Q: The target is a DUF3805 domain-containing protein from an Acidobacteriota bacterium.

Target sequence: MPVLTDPMGWFTVEVPDGWNRHTEDCVTTLRSPRGIGLLYLSAARHSRGRQDSFGGADFLSRFLRSLGLEVEESEIALTPGLGCRIYTYARRTESAHWTFWSVTDDETALLMSYACSLAELGRESEEVEGIVRSARLYHSAPLH

Starting minibinder: MRRRRLLEDLSPETVEEIYDAMVSNFAEFYREYRDEFDKEELFKMMMQAFLHLFGLLQLIGLIDEETREELKEEARESYRELVEEDE

The two are predicted to dock like this:
């Protein structure tokens, strides 16, 4: 299982063989060779070490509102990850199906988003969910 | 007052309107979080939102690659303007 390692060392995810990866403007795009949907990821750390900015569903819901999606906290699911918390929101629009995740611990949030056309719904969800569930977050390096 | 219609109304006729609404929505997000994240982190969050939208627009055939590249540069400029106004 290929591992995508964040150049900053903040996260890793396991990516299926043959998936394309491209990084631009500190955002990574993942796409299967079938060209079905788009998975984006980037990570953030609080520059001042504040934890409550990543706490709970609130961070994800605020980000979603910036994209024009009205989201109730009850619509955001929480599941456990690998030493982290995974918040999930899925939305079907007229044009596409969107799924958003915030994978977070006390220090880091990995923001992930996936979209595909409605005609392609479900065709790679197991693979995408596997990538998300494989996410690991690493604390700041102890050196220096 | 214009209602924001991001992601809900993707069509060739609404792409510019959707982009403008995203710029406005991200400006609100920037102001809410500018004291909690570095500028580099806010840039990444903004670009994730824009790149995802532009990628989807290209995937469903509403824009071509040249237009996608132009929109990416416009997004970078929009972020620089937010930072300059804040300084």
């Amino acid at each position: 299982m290929p591992v995508l390692t964040d150049p900053m060392g903040w996260f890793t995810v396991e990516v299926p063989d043959g998936w394309n990866r491209h990084t631009e403007d500190c955002v990574t795009t993942l796409r299967s060779p079938r060209g079905i949907g788009l998975l984006y990821l980037s990570a953030a750390r609080h520059s001042r070490g504040r934890q409550d900015s990543f706490g709970g569903a609130d961070f994800l819901s605020r980000f979603l509102r910036s994209l024009g999606l009205e989201v109730e906290e009850s619509e955001i699911a929480l599941t456990p990850g690998l030493g982290c918390r995974i918040y999930t929101y899925a939305r079907r629009t007229e044009s596409a199906h969107w799924t958003f995740w915030s994978v977070t611990d006390d220090e880091t949030a990995l923001l992930m988003s996936y979209a595909c056309s409605l005609a392609e719904l479900g065709r790679e969800s197991e693979e995408v969910e596997g990538i998300v569930r494989s996410a690991r977050l690493y604390h700041s390096a102890p050196l220096h | 007052m214009r209602r924001r219609r991001l992601l809900e109304d993707l069509s060739p006729e609404t792409v510019e309107e959707i982009y403008d609404a995203m710029v406005s929505n991200f400006a609100e997000f920037y102001r809410e979080y500018r004291d909690e994240f570095d500028k580099e982190e806010l840039f990444k969050m903004m670009m994730q939102a824009f790149l995802h939208l532009f990628g989807l627009l290209q995937l469903i055939g509403l824009i071509d690659e040249e237009t996608r590249e132009e929109l990416k540069e416009e997004a970078r400029e929009s972020y620089r303007e937010l930072v300059e106004e804040d300084e």

A: All structures and binding changes here come from a model's predictions for each variant, not from measurements.

Q: How does E36S+K44V, in the binder's first and second helices, compare with the starting parent?

A: It ranks worse, so the parent stays. Binder E36 has a backbone hydrogen bond to target H46, which serine only grazes. Valine keeps K44's contact with target C26 but cannot make its hydrogen bond to the target's A43 backbone. Binder E41 also lets go of target R45. Either replacement could be responsible.

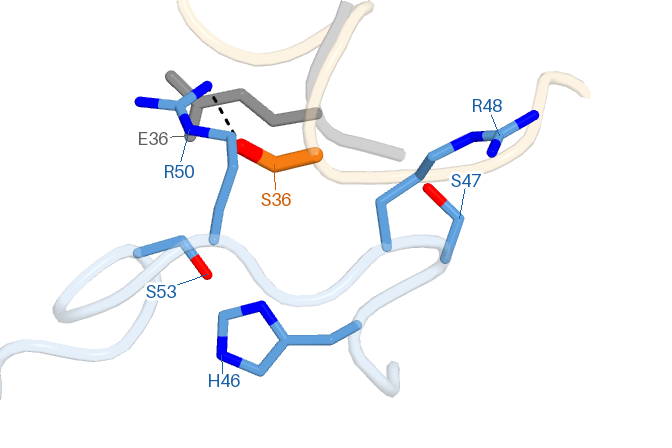
E36S near target H46, S47, R50 and S53, with the old side chain gray, the new one orange and target residues blue. These views use one predicted model apiece and draw its polar contacts as dashes; a bond that most other predictions lack is treated as absent in the text.

Q: What about R5N+E32D, in the N-terminal loop and first helix?

A: This variant is predicted to bind more tightly and becomes the parent. Where glutamate only brushes target R62, the shorter D32 forms a salt bridge with target R65. N5 makes only faint contacts, but neighboring binder L6 gains a backbone hydrogen bond with target L67. Both gains may help, and the replacements cannot be credited separately.

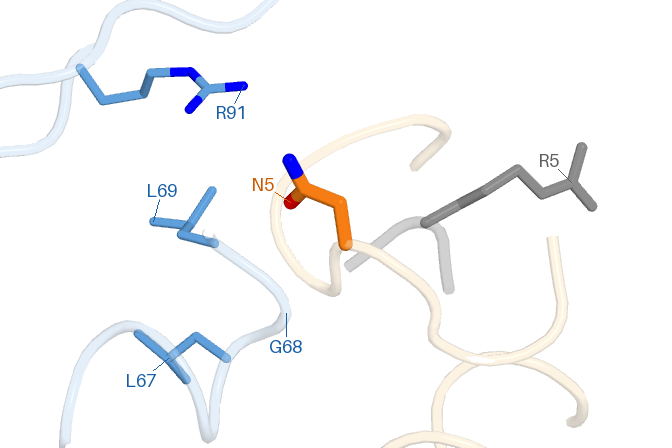
R5N beside target L67, G68, L69 and R91.

Q: And N25F, in the first helix?

A: It is computed to be unfavorable and is dropped. Asparagine's amide hydrogen-bonds to the backbone of target S66. Phenylalanine rests against target S66 and G68 but cannot make that bond, and binder L6 loses its hold on target L67. Added bulk seems a poor trade for a polar anchor.

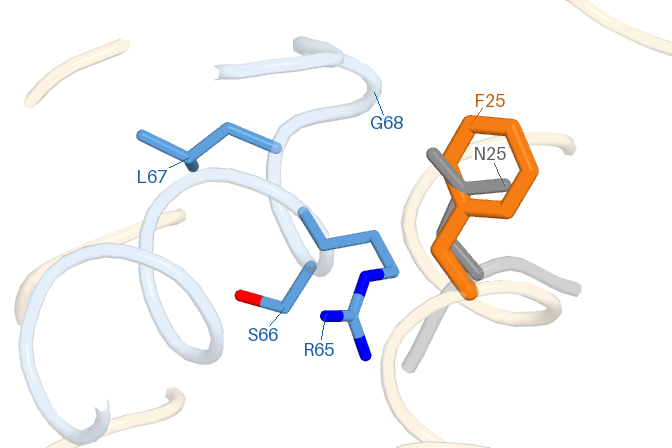
N25F with target S66, L67 and G68.

Q: How does R34H+L51A fare?

A: The pair ranks worse and is set aside. Position 34, in the first helix, makes no lasting contact with either side chain. In the second helix, L51 lies against target V27 and Y40, with a backbone hydrogen bond to the latter, while alanine hardly reaches Y40. That loss is a possible cause, but this variant does not isolate it.

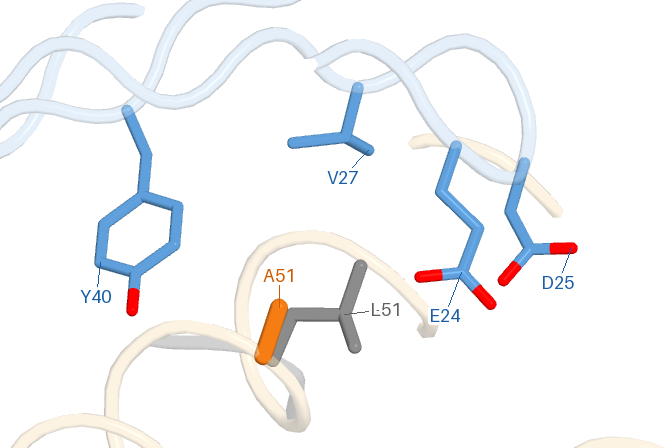
L51A facing target V27 and Y40.

Q: What does M47L do in the second helix?

A: Predicted binding is weaker, so methionine stays. Its long, flexible chain reaches target D25, whereas branched leucine finds no regular partner. Binder F43 also leaves D25, and binder H52 loses a hydrogen bond to the target's A115 backbone. Reach appears to matter here, beyond hydrophobicity.

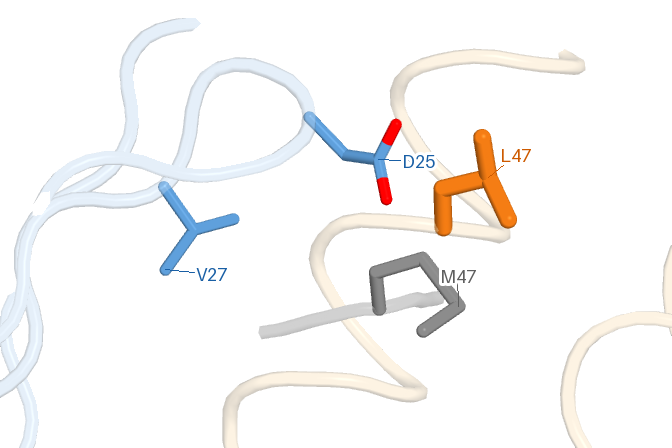
M47L near target D25 and V27.

Q: And reversing a charge on that helix with K44E?

A: It ranks far worse and is discarded. Lysine lies along target C26 and donates a hydrogen bond to the target's A43 backbone. Glutamate does neither, and binder Q48 loses contact with target V27. A backbone carbonyl needs a donor, which neither glutamate nor the earlier valine offers. A negative charge near target D25 may add to the cost.

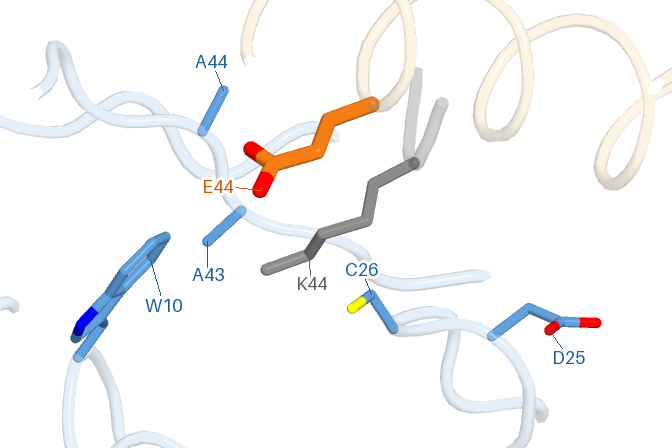
K44E among target D25, C26, A43 and A44.

Q: What comes of E8A+F37K, both in binder loops?

A: The variant is predicted to bind much more weakly, leaving the parent in place. Alanine gives up E8's salt bridge with target R91 and its contact with target T93. F37, between the first two helices, nestles against target A44, H46 and F59; lysine trades this for a hydrogen bond to target S53. A charge pair and an aromatic anchor vanish together, so their shares are unknown.

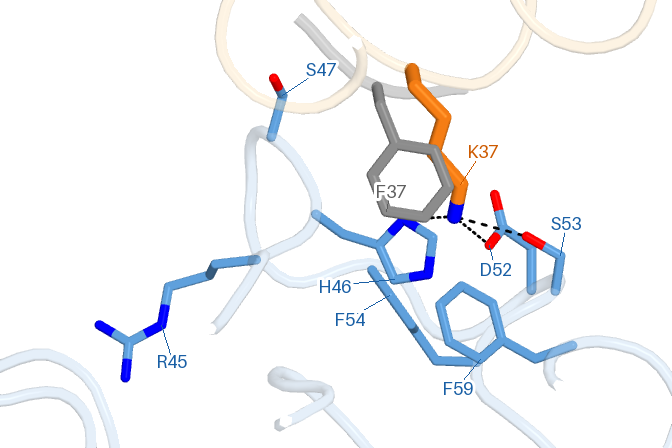
F37K near target H46, S53, F54 and F59.

Q: How about N25D+R76E, in the first and third helices?

A: That combination is computed to be unfavorable and is not kept. Aspartate still touches target S66 but lacks asparagine's donor for the backbone bond, and binder L6 again leaves target L67. Meanwhile, R76's salt bridge with target D25 gives way to neighboring negative charges. Both changes plausibly hurt.

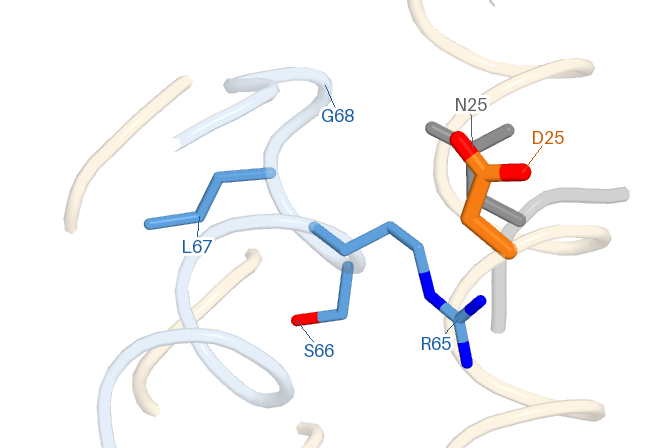
N25D beside target R65, S66 and L67.

Q: What happens with A49P, within the second helix?

A: It ranks far worse, so alanine remains. Proline keeps alanine's contact with target F63 and adds target L67, and new salt bridges appear elsewhere. However, the hydrogen bonds from binder L6 and N25 to the target backbone disappear. Proline lacks the amide hydrogen a helix relies on, so it probably strains this central part of the binder.

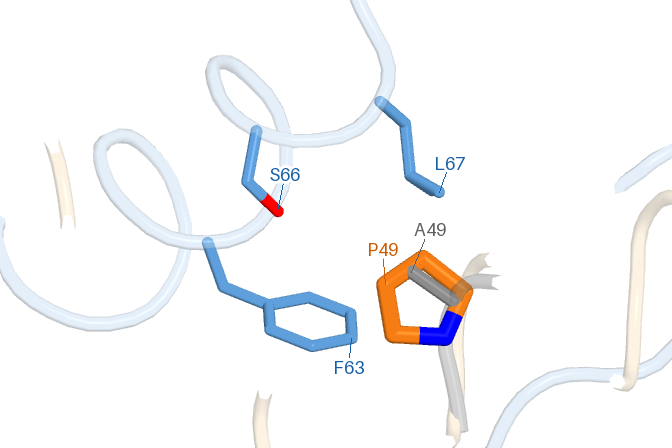
A49P against target F63, S66 and L67.

Q: And F43K+I60L, toward opposite ends of that helix?

A: Binding is predicted to tighten, and both replacements carry forward. Lysine has less contact with target D25 than phenylalanine does, though its charge may suit that acidic area. L60 settles against target S117, whereas isoleucine only skims target S95. Binder L51 also gains contact with target E24, and binder H52 a hydrogen bond to the target's L38 backbone. The helix may seat better, through either replacement or both.

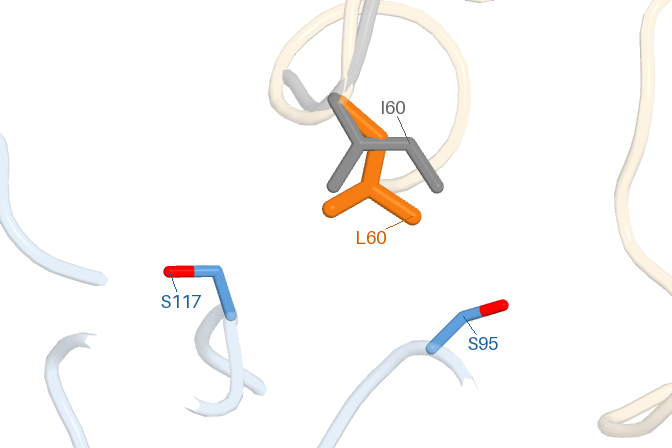
I60L near target S95 and S117.

Q: What does R3N+N5E do in the N-terminal loop?

A: The ranking hardly moves, and the parent is retained. N3 loses arginine's hydrogen bond to the target's R65 backbone, but also removes a positive charge close to that residue. E5 loses asparagine's faint contacts, and binder L6 detaches from target L67. Charge relief might offset these losses, or the loop's tip may contribute little.

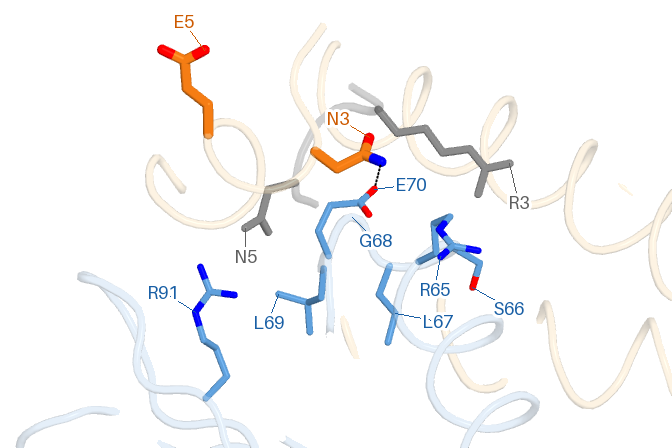
R3N and N5E near target R65, L67, G68 and L69.

Q: How does N25V compare?

A: Valine ranks worse and is not adopted. It touches target S66 without asparagine's backbone bond, and the hydrogen bond between binder L6 and target L67 goes too. Phenylalanine, aspartate and valine all share this pattern, suggesting that the position needs a side-chain donor.

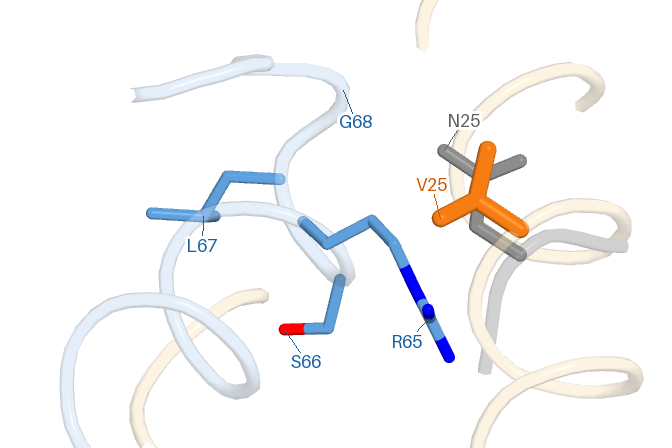
N25V next to target S66 and L67.

Q: And D35N, late in the first helix?

A: Predicted binding is about the same, so aspartate stays. It only grazes target S47, and asparagine has no consistent contact. Binder E36 loses contact with target R50, apparently at little cost. The charge at position 35 seems dispensable.

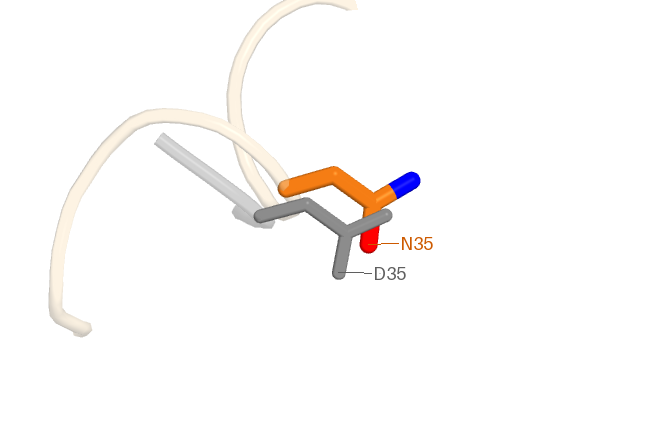
D35N, with no target residue close enough to be drawn.

Q: What about Q48H, in the middle of the second helix?

A: It is computed to be favorable and gives a new parent. Glutamine sits among target V27, Y40, L41 and L111, hydrogen-bonding to the target's backbone and to its S42 and S113 side chains. Histidine gives up the backbone bonds, keeps those to the serines, and adds close contact with target S42 and M112. Its flat, polar ring probably fills this site on the target's strands better.

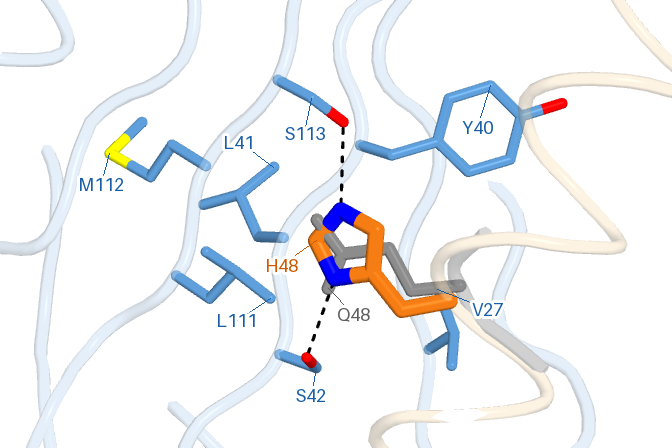
Q48H amid target Y40, S42, L111, M112 and S113.

Q: What follows from L51G, a turn further along?

A: The variant ranks about level with the parent, which keeps leucine. Glycine loses the side-chain contacts with target E24, V27 and Y40 but preserves the backbone hydrogen bond to Y40. That bond may matter more than bulk, since the earlier alanine variant lacks it, although that variant also carries R34H and has a different parent.

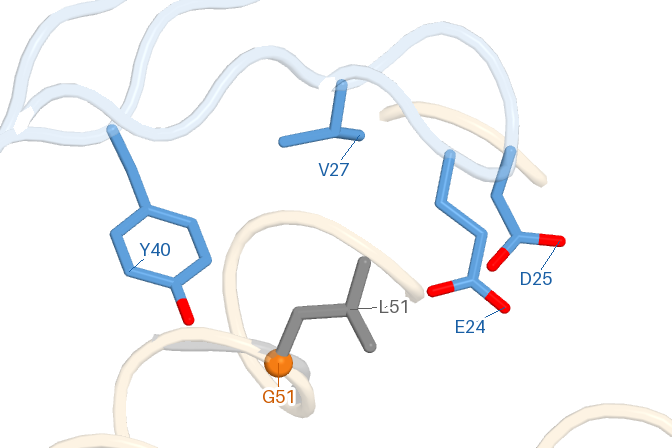
L51G near target E24, V27 and Y40.

Q: And H52A, next door?

A: There is no clear change in predicted binding, and histidine is kept. It hydrogen-bonds to target S113 and the target's L38 backbone and lies against target Y40, W98, Y114 and A115. Alanine retains only the contacts with Y40 and W98. The contacts do not explain why losing so much costs so little.

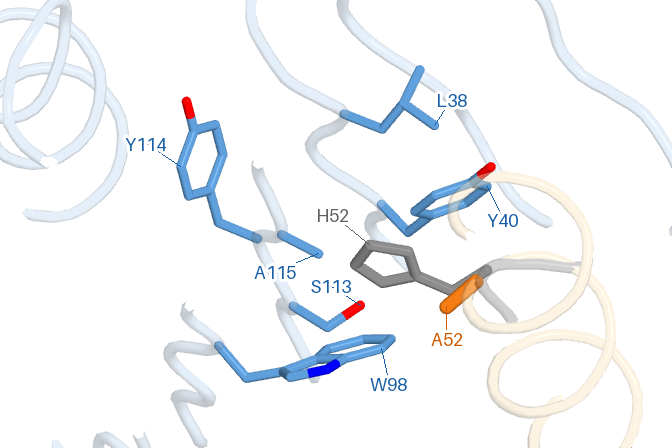
H52A among target L38, Y40, W98 and S113.

Q: How does L6V fare in the N-terminal loop?

A: It ranks better and joins the parent. Leucine and valine both rest against target L67 and share a backbone hydrogen bond with it, so the contacts offer no explanation. Valine's preference for an extended backbone might steady that pairing.

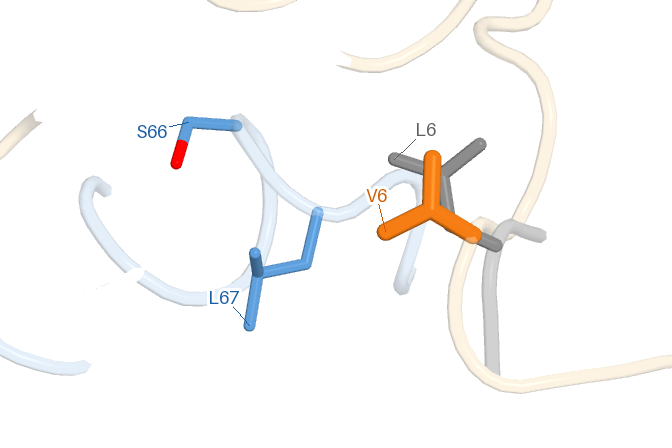
L6V beside target S66 and L67.

Q: What about Y79F, in the third helix?

A: The replacement is computed to be neutral and is not carried forward. Neither ring stays in contact with the target, so removing the hydroxyl presumably leaves the interface undisturbed.

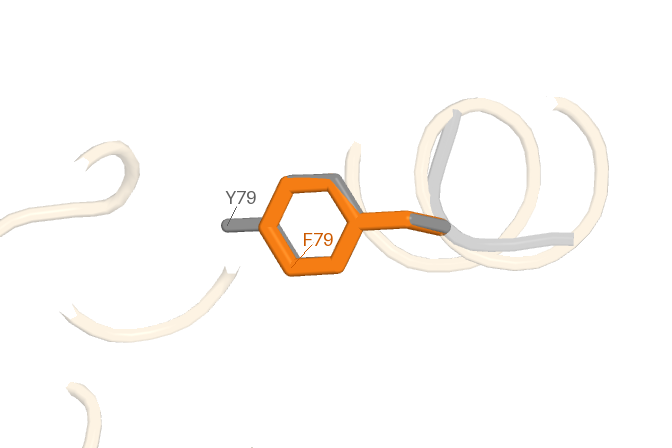
Y79F, with no target residue near enough to be shown.

Q: Which design is best overall?

A: The one carrying R5N+L6V+E32D+F43K+Q48H+I60L. It ranks far better than the start, and its interface is predicted with confidence.

Final sequence: MRRRNVLEDLSPETVEEIYDAMVSNFAEFYRDYRDEFDKEELKKMMMHAFLHLFGLLQLLGLIDEETREELKEEARESYRELVEEDE

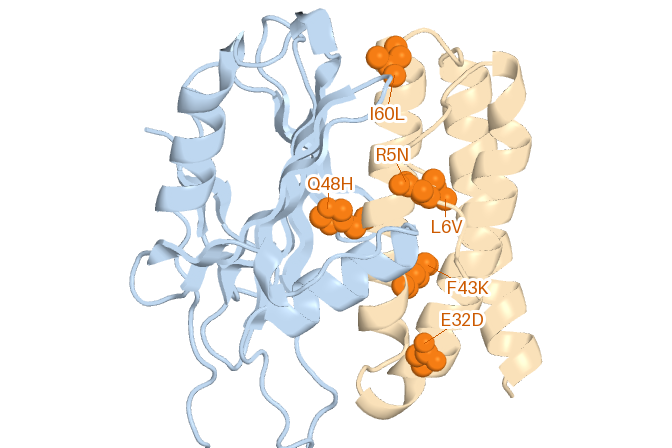
The final complex, with the target pale blue, the binder pale orange and side chains that differ from the start as orange spheres.

Q: What does this target want from a binder?

A: The predictions favor an unbroken second helix laid across the target's strands. On it, they favor histidine at 48 between target S42 and S113, lysine at 44 to bond with the target's A43 backbone, methionine at 47 to reach target D25, and alanine at 49 against target F63. Around that helix, they favor asparagine at 25 as a donor to target S66 and valine at 6 beside target L67.

Evidence from paired replacements is less certain, but supports aromatic F37 against target F59, acidic E8 and D32 near target arginines, basic R76 near target D25, and K43 together with L60.

Avoid proline at 49, a negative charge at 44, leucine at 47, and side chains at 25 that cannot donate a hydrogen bond. Binder positions 35 and 79 appear tolerant, as do 51 and 52 once H48 is present, so a well-connected side chain is not necessarily an essential one.